# Fitting a nanobody around a loop phenylalanine

A phenylalanine on one loop of our target, a PPOX class F420-dependent oxidoreductase from Actinomycetota, offers its ring to the starting nanobody. Nearby lie more greasy side chains and a cluster of arginines.

Target: MAISDDARTLLEQPLFASLATIGPDGHPQVTVVWLHVEGDHVVFNTAEGRAKHRNMAADPRVTILLLDPANGYRYAELRGTVAMTTEGGDAGIDALAQKYLGTDYPFQRDGEVRVQCLMSIDSEHWMG

Starting nanobody: QVQLVESGGGSVQAGGSLRLSCAASGKIYNILVSGWFRQAPGKEREGVAALLLVEGETYYADSVKGRFTVSLDNAKNTVYLQMNSLKPEDTALYYCAAYVTILDSSGRAKVYEYWGQGTQVTVSA

In silico complex, binder last:
């Protein structure tokens, strides 16, 4: 579905987003991610070997929570599914670093494989 | 106005330890990245260790992995670098840096980069 203008306003800022993934025993795992918007997709990046990478490979359903930085009682919950690829993974983390740091990603690790995550939105819910 | 103040540098013999501190002051919405960079004479500045609050990750340069530990004390707004098993090759000017967000007058988050003045670490053979 299309991303609303209100959600897009939060998503385009360099905010921390809470990403929930489904763990192997069904227990949710929540981590902080950087993200941006490409068209109607929420895009983030991870690395092979992370728990969230394994979780999303096994079950692509994810939830993102975004708090309004000016009002912590106002937030958006976005639910959807993620498609992952290593193609363009380094360019993807560089693009996020440009948004969040103003420079290409300066913390490249030897042997690390970056994974681009494209989230399609299934539902959007607001509180506040 | 954000300020970063380093301390803990000095001279030690090879095999010794030092703990660097970097205290941050000012109004900050979020710290995106905080950590340590170093520059030896005639070399480019390089990243040494960082806390990337994204995913709860830490970064370490290969040359310091297993010897250095970065940590954050949120209550004191202070980033630490514990440096163990020091080598002469670790001799450098060490800088604390932070990428932070601060809310502008419209309530939008904007990114700012801050650096400390640097603290000298000298490791003798």
């Amino acid at each position: 579905m299309a991303i609303s203008d209100d959600a897009r306003t939060l998503l385009e800022q360099p905010l921390f987003a809470s990403l929930a993934t489904i763990g192997p025993d069904g227990h949710p795992q929540v981590t902080v991610v950087w993200l941006h918007v490409e068209g109607d997709h929420v895009v983030f990046n991870t690395a092979e070997g992370r728990a969230k990478h394994r979780n999303m490979a096994a079950d692509p359903r994810v939830t993102i929570l975004l708090l309004d930085p000016a009002n912590g009682y106002r937030y958006a919950e976005l639910r959807g599914t993620v498609a992952m690829t290593t193609e363009g993974g380094d360019a993807g983390i560089d693009a996020l670093a440009q948004k969040y740091l103003g420079t290409d990603y300066p913390f490249q690790r030897d042997g690390e494989v970056r994974v681009q995550c494209l989230m399609s939105i299934d539902s959007e819910h607001w509180m506040g | 106005q954000v300020q970063l103040v380093e301390s803990g540098g000095g001279s030690v013999q090879a095999g010794g330890s030092l703990r660097l501190s970097c205290a941050a002051s000012g109004k900050i919405y979020n710290i995106l990245v905080s950590g340590w960079f170093r520059q030896a004479p005639g070399k480019e500045r390089e990243g040494v260790a960082a806390l990337l609050l994204v995913e709860g990750e830490t970064y370490y340069a290969d040359s310091v992995k297993g010897r250095f530990t970065v940590s954050l004390d949120n209550a004191k707004n202070t980033v630490y670098l514990q440096m163990n098993s020091l080598k002469p090759e670790d001799t450098a000017l060490y800088y604390c840096a932070a990428y932070v967000t601060i809310l502008d007058s419209s309530g939008r988050a904007k990114v700012y980069e801050y650096w400390g003045q640097g603290t000298q670490v000298t490791v003798s053979a």

Every structure here is predicted, and every binding verdict is computed from those structures, not measured. Residues are numbered sequentially along each chain, not by an antibody scheme. Each round applies its swaps to the baseline, the best design so far.

## The aromatic face

Q: Round 1 tries L52F and V111M. The binder's Leu52 rests on target Phe107, and its Val111 on target Pro14 and Tyr100. What is the expected effect?

A: Much weaker predicted binding. No reliable pose emerges; either larger side chain might crowd the interface.

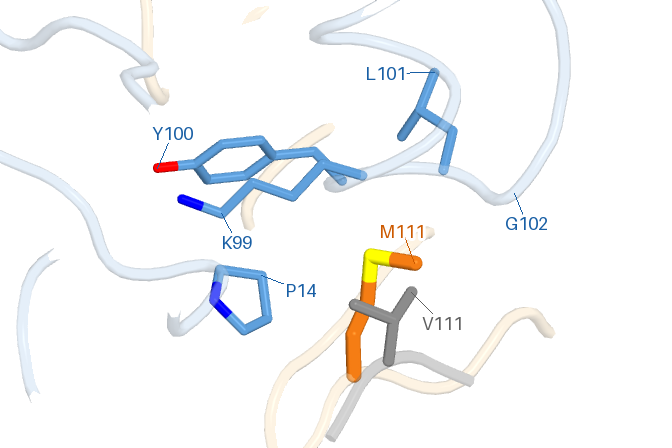
V111M overlaid on the earlier pose near target Pro14 and Tyr100, with the old side chain gray, the new one orange and target residues blue. Throughout, dashed lines are the polar contacts of just the one model drawn; only those that persist from model to model count as bonds in the text.

Q: Round 2 brings Y59L and G107P. The binder's Tyr59 meets target Phe107, while its Gly107 grazes target Gln13, Pro69 and Ala70. Which way does predicted affinity move?

A: Sharply downward, with the placement uncertain. Losing an aromatic partner or stiffening CDR3 could be responsible.

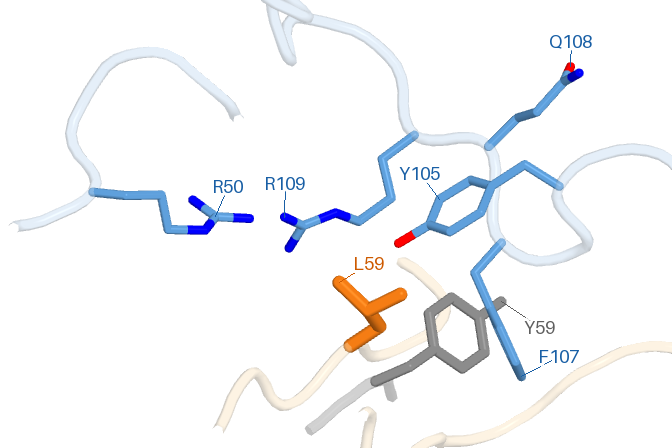
Y59L near target Tyr105, Phe107 and Arg109.

Q: Round 3 combines V54Y, Y59E and Y99D. The old residues touch target Val33 and Trp34, Phe107, and Leu101, respectively. Would this raise or lower binding?

A: Most likely lower it, by a lot. The model cannot settle on a pose. Acids probably suit these greasy partners poorly, and tyrosine may be too big.

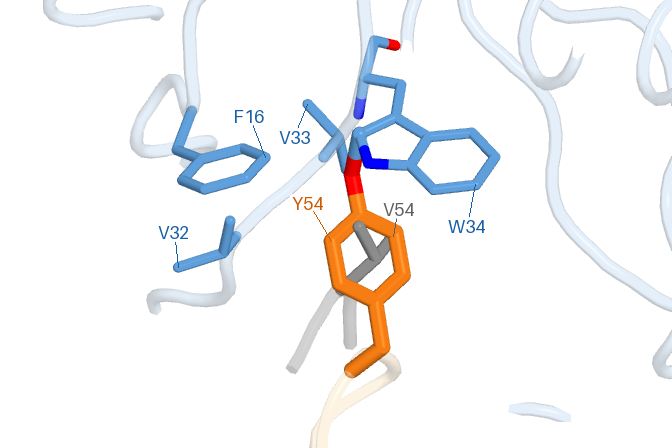
V54Y near target Phe16, Val32, Val33 and Trp34.

## The proline edge

Q: Round 4 makes Y29W and T101S. The binder's Tyr29 lies against target Pro69, and its Thr101 brushes target Pro14. Do we lose predicted affinity?

A: Yes, it falls. Without a dependable pose, the contacts cannot say why.

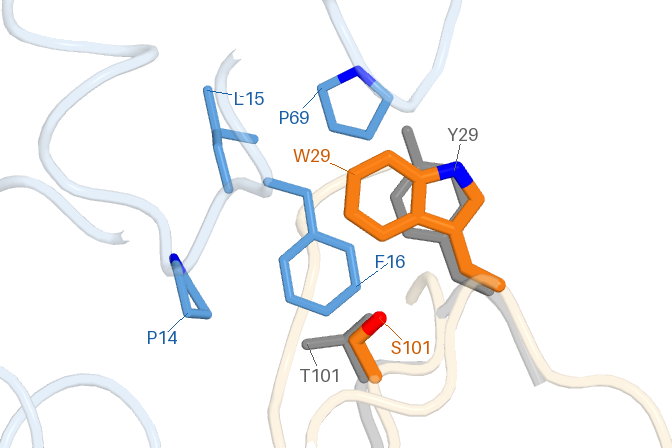
Y29W and T101S near target Pro14, Phe16 and Pro69.

Q: Round 5 tests Y29F, N30S and Y99F, at residues touching target Pro69, Phe16 and Leu101, respectively. How does modelled binding change?

A: It erodes. Both new rings keep their partners, but binder Ser30 hardly reaches target Phe16, and binder Glu55 loses a hydrogen bond to target Thr46. Either loss may contribute.

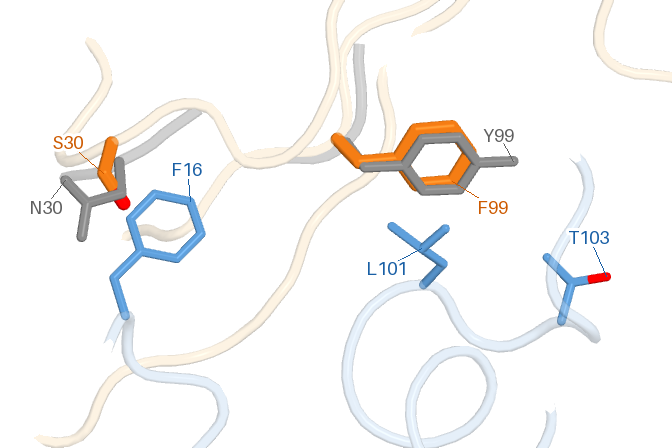
Y99F and N30S near target Phe16, Leu101 and Thr103.

Q: Round 6 pairs Y29F with L103I. Both original residues lean on target Pro69. What effect should we expect?

A: Diminished predicted binding, and no trustworthy pose. Y29F recurs from round 5, hinting that the hydroxyl matters, but it is never tested alone.

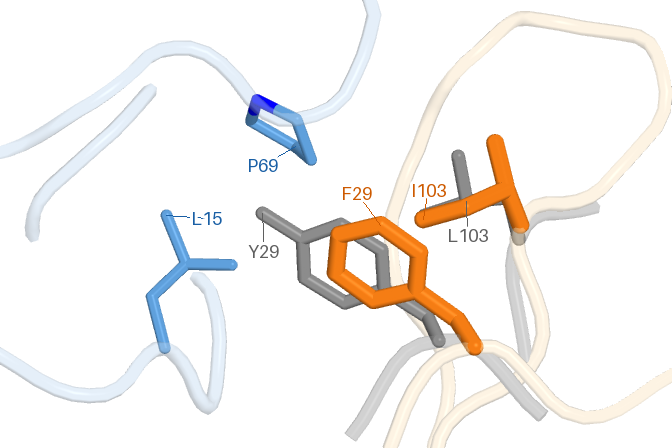
L103I and Y29F near target Leu15 and Pro69.

## The charged rim

Q: Round 7 introduces V33S, L53Y and E55D. Binder Val33 contacts target Trp34, Leu101 and Phe107, and binder Leu53 meets target Phe16. Binder Glu55 forms salt bridges with target Arg50 and Lys52 and hydrogen bonds with target Val32 and Thr46. Where does predicted affinity go?

A: Steeply down, and the pose is unresolved. Serine gives up greasy surface, and the shorter aspartate may not reach its partners.

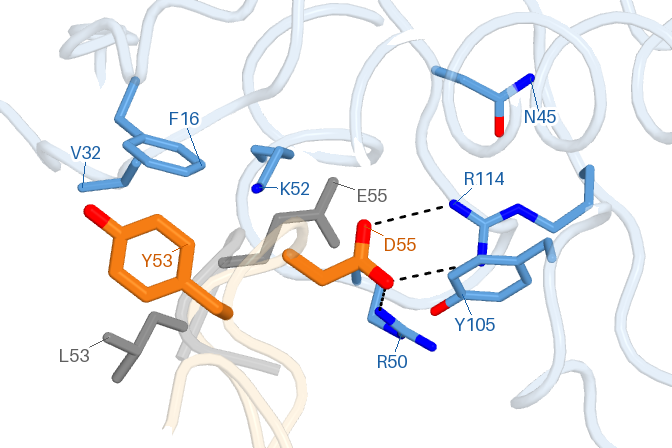
E55D and L53Y near target Phe16, Arg50 and Lys52.

Q: Round 8 makes V33M and E57R. Binder Val33 still touches target Trp34, Leu101 and Phe107, and binder Glu57 forms a salt bridge with target Arg50. Higher or lower binding?

A: Much higher, the model predicts, and this becomes the baseline. Binder Met33 contacts target Leu101, Pro106 and Phe107. Binder Arg57 lies against target Phe107, hydrogen-bonds to target Tyr105 and forms a salt bridge with target Glu112, despite nearby target Arg50 and Arg114. Binder Glu55 trades its bonds to target Val32 and Thr46 for one to Tyr105. A better grip on the Phe107 loop may explain the gain, though the swaps share the credit.

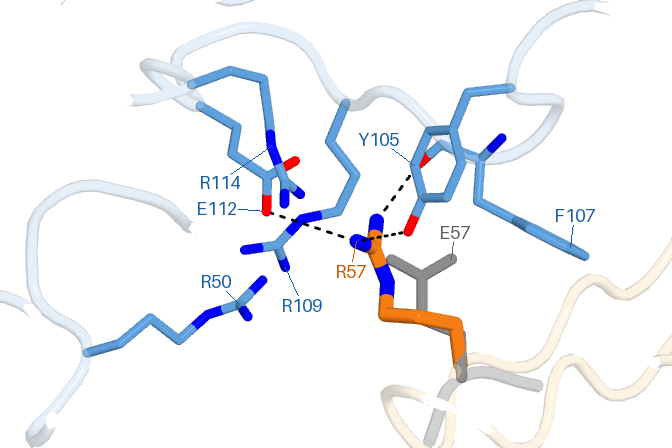
E57R near target Tyr105, Phe107 and Glu112, with the old binder overlaid on the new pose.

## Around the target's Trp34

Q: Round 9 tries V54I and T101R. Binder Val54 now touches target Val32, Val33 and Trp34, and binder Thr101 sits against target Pro14. Does this cost predicted affinity?

A: Yes, a great deal. No convincing pose forms; arginine is the more drastic change, but neither is isolated.

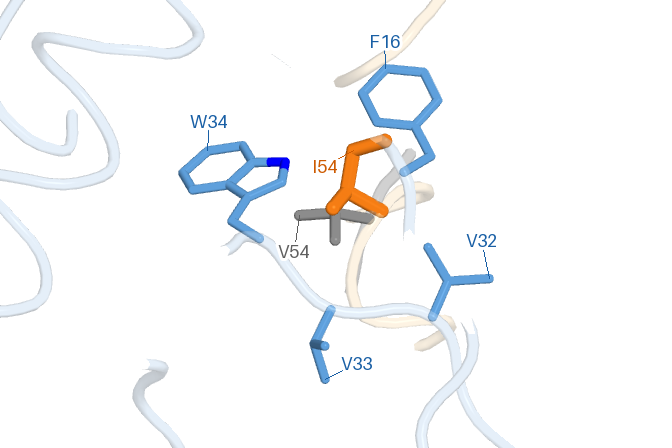
V54I near target Val32, Val33 and Trp34.

Q: Round 10 combines V54I with L32F and Y59W. Binder Val54 has the same neighbors, while binder Leu32 touches target Phe16 and Tyr100, and binder Tyr59 meets target Phe107. What happens to modelled binding?

A: It erodes badly. Those contacts survive and binder Phe32 adds target Pro14, which binder Thr101 loses. The larger rings may disturb the fit.

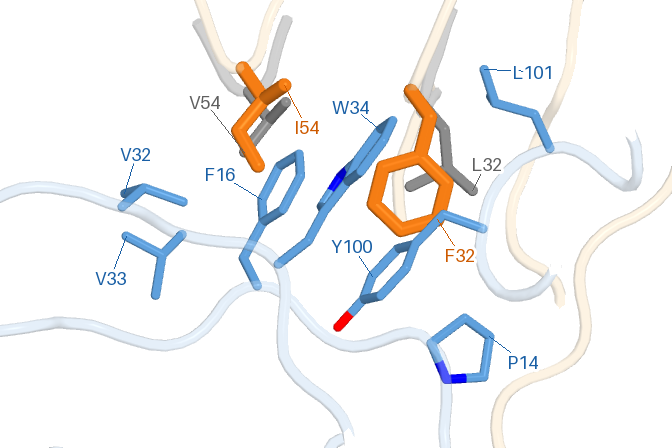
V54I and L32F near target Pro14, Phe16, Trp34 and Tyr100.

Q: Round 11 brings L52G and Y99K. Binder Leu52 contacts target Trp34, Tyr105 and Phe107, and binder Tyr99 touches target Leu101. What is the expected effect?

A: Enhanced predicted binding, so both swaps join the baseline. Binder Gly52 only skims target Phe107, while binder Lys99 keeps target Leu101 and hydrogen-bonds to its backbone. Binder Val111 regains target Pro14, and binder Arg57 loses its bond to target Tyr105. The lysine's bond, extra room at 52, or both may help.

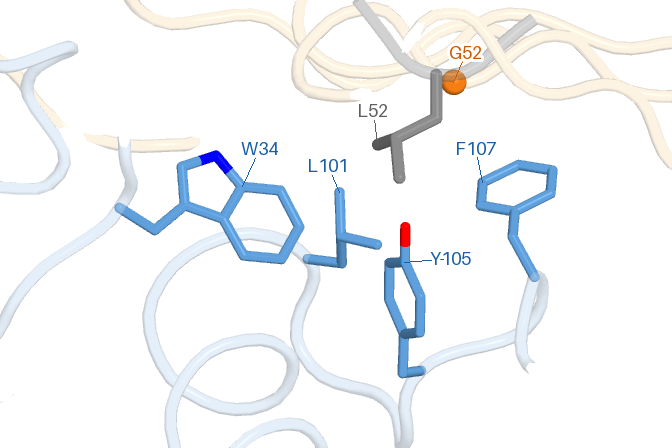
L52G near target Trp34, Tyr105 and Phe107.

Q: Round 12 tests L32M and L103V. Binder Leu32 touches target Phe16 and Tyr100, and binder Leu103 touches target Pro69 and Ala70. Which way does predicted affinity move?

A: Far downward. Both replacements keep their partners and new contacts appear elsewhere, so the contacts leave this unexplained.

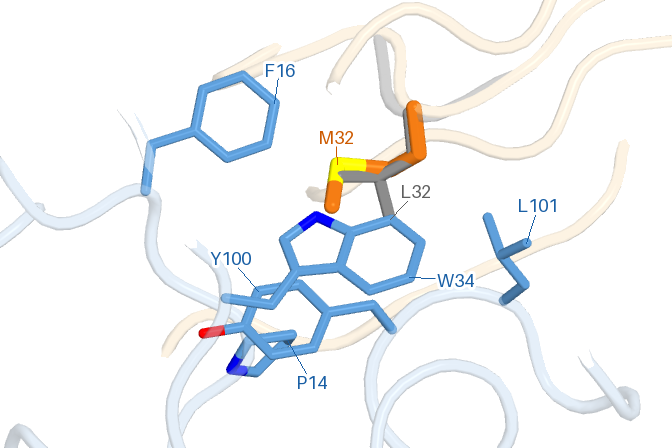
L32M near target Phe16 and Tyr100.

Q: Round 13 makes V54I, I102V and Y112E. Binder Val54 currently touches target Val33 and Trp34; the other two have no lasting target contact. Would binding rise or fall?

A: Rise, most likely, and all three carry forward. Binder Ile54 also reaches target Val32, perhaps fitting the strand better. Yet V54I was in two losing designs, so context or the other swaps may matter.

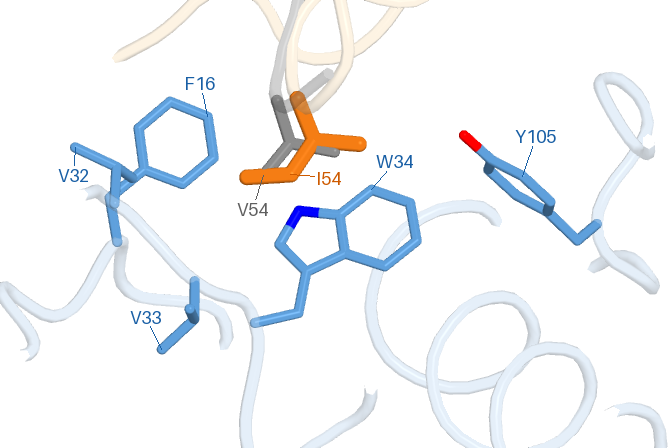
V54I near target Val32, Val33 and Trp34.

## The target's Pro14 and Phe107 loops

Q: Round 14 tries G52L, T101R and E113L. Binder Gly52 grazes target Phe107, binder Thr101 touches target Pro14, and binder Glu113 has no stable contact. Do we lose predicted affinity?

A: Yes, heavily. Binder Leu52 contacts target Trp34, Leu101, Tyr105 and Phe107. Binder Arg101 touches target Pro14 and Phe16 and hydrogen-bonds to the former's backbone. The added bulk may bring strain along with contact.

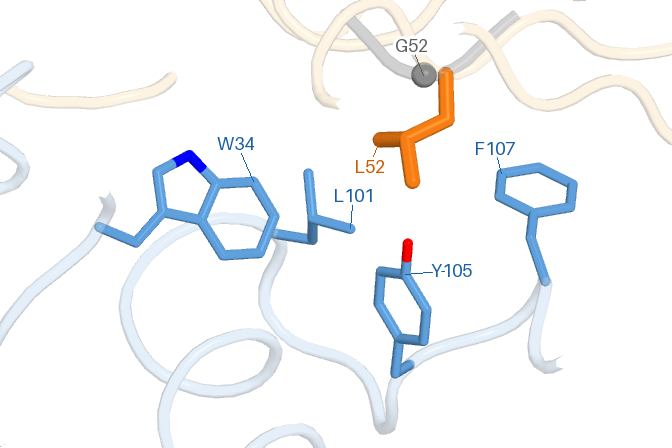
G52L near target Trp34, Leu101, Tyr105 and Phe107.

Q: Round 15 makes only G52L and T101R, again at residues next to target Phe107 and Pro14. How does modelled binding change?

A: It erodes severely. The new side chains make the same contacts as in round 14, and binder Ile54 loses target Val32. The drop evidently does not need E113L, though these two swaps remain entangled.

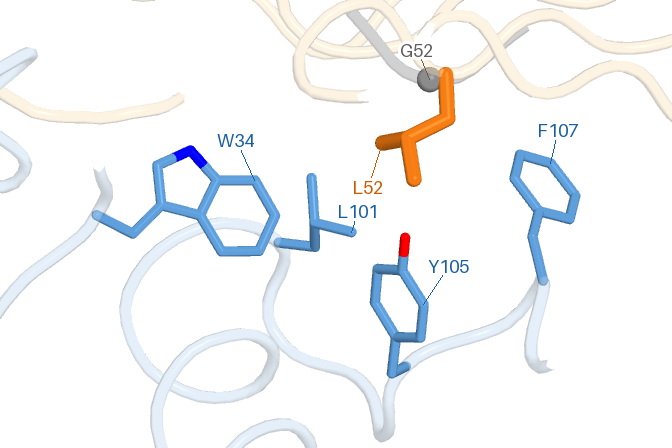
G52L beside target Trp34, Tyr105 and Phe107.

Q: Round 16 combines N30Q, R57S and T101P. Binder Asn30 touches target Phe16, and binder Thr101 target Pro14. Binder Arg57 lies along target Phe107 and Arg109, bonding to the Phe107 backbone and to Glu112. What effect is expected?

A: Greatly diminished predicted binding. Binder Gln30 keeps target Phe16, binder Pro101 shifts onto it, and binder Ser57 retains only target Phe107. The lost salt bridge and hydrogen bond are plausible causes.

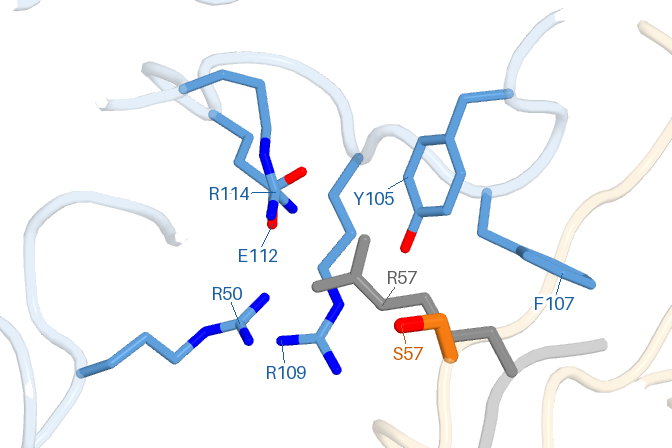
R57S near target Phe107, Arg109 and Glu112.

Q: Round 17 tests I54V, T101N and R108S. The old residues touch target Val32, Val33 and Trp34; Pro14; and Gln13, respectively. Where does predicted affinity go?

A: A long way down. Binder Val54 keeps only target Trp34 and picks up Phe16. Binder Asn101 hydrogen-bonds to the target Pro14 backbone, and binder Ser108 scarcely reaches target Gln13. Looser packing may be the cost.

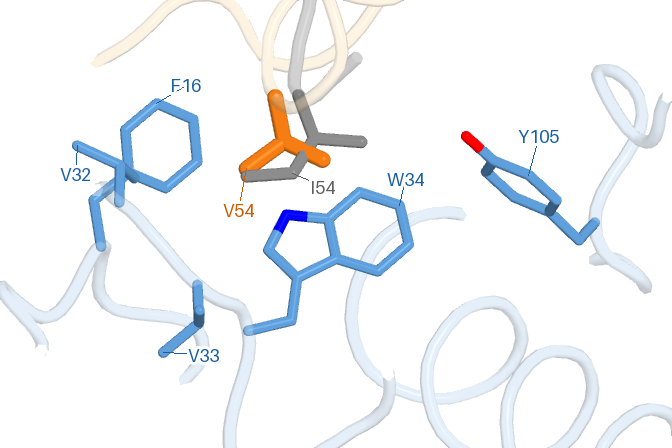
I54V near target Phe16, Val32, Val33 and Trp34.

## What this target wants

The best design comes from round 13 and carries V33M, L52G, V54I, E57R, Y99K, I102V and Y112E. Its interface is confidently modelled, and its predicted binding is far better than the start's.

Final nanobody: QVQLVESGGGSVQAGGSLRLSCAASGKIYNILMSGWFRQAPGKEREGVAALGLIEGRTYYADSVKGRFTVSLDNAKNTVYLQMNSLKPEDTALYYCAAKVTVLDSSGRAKVEEYWGQGTQVTVSA

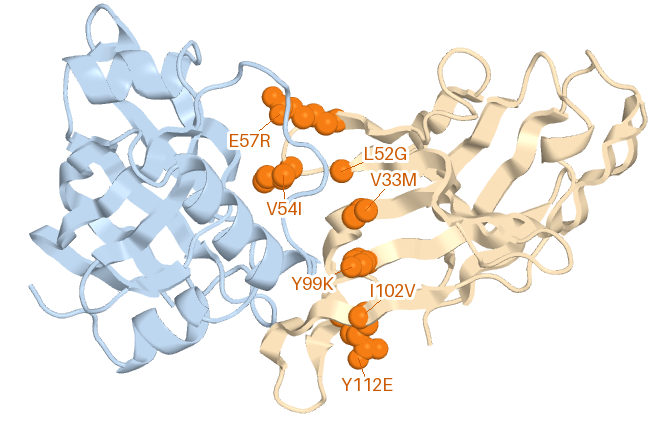
The final complex, with the target pale blue, the binder pale orange and side chains that differ from the start as orange spheres.

The predictions favor surrounding target Phe107 with the binder's flexible Met33, aromatic Tyr59 and long Arg57, leaving room with glycine at 52. They favor charges with specific partners: binder Arg57 with target Glu112, and binder Glu55 with target Arg50 and Arg114. Binder Lys99 offers target Leu101 both greasy contact and a backbone hydrogen bond, and binder Ile54 covers the target strand from Val32 to Trp34.

On the other flank, the predictions favor keeping binder Tyr29 and Leu103 against target Pro69, Asn30 and Leu32 against target Phe16, and the compact Thr101 and Val111 against target Pro14. Every design that replaces binder Thr101 fares worse, although always alongside other swaps. They also argue against bigger rings at binder positions 32, 52, 54 and 59, and against shortening the charged side chains at 55 and 57. Here, extra contact alone does not mean better predicted binding.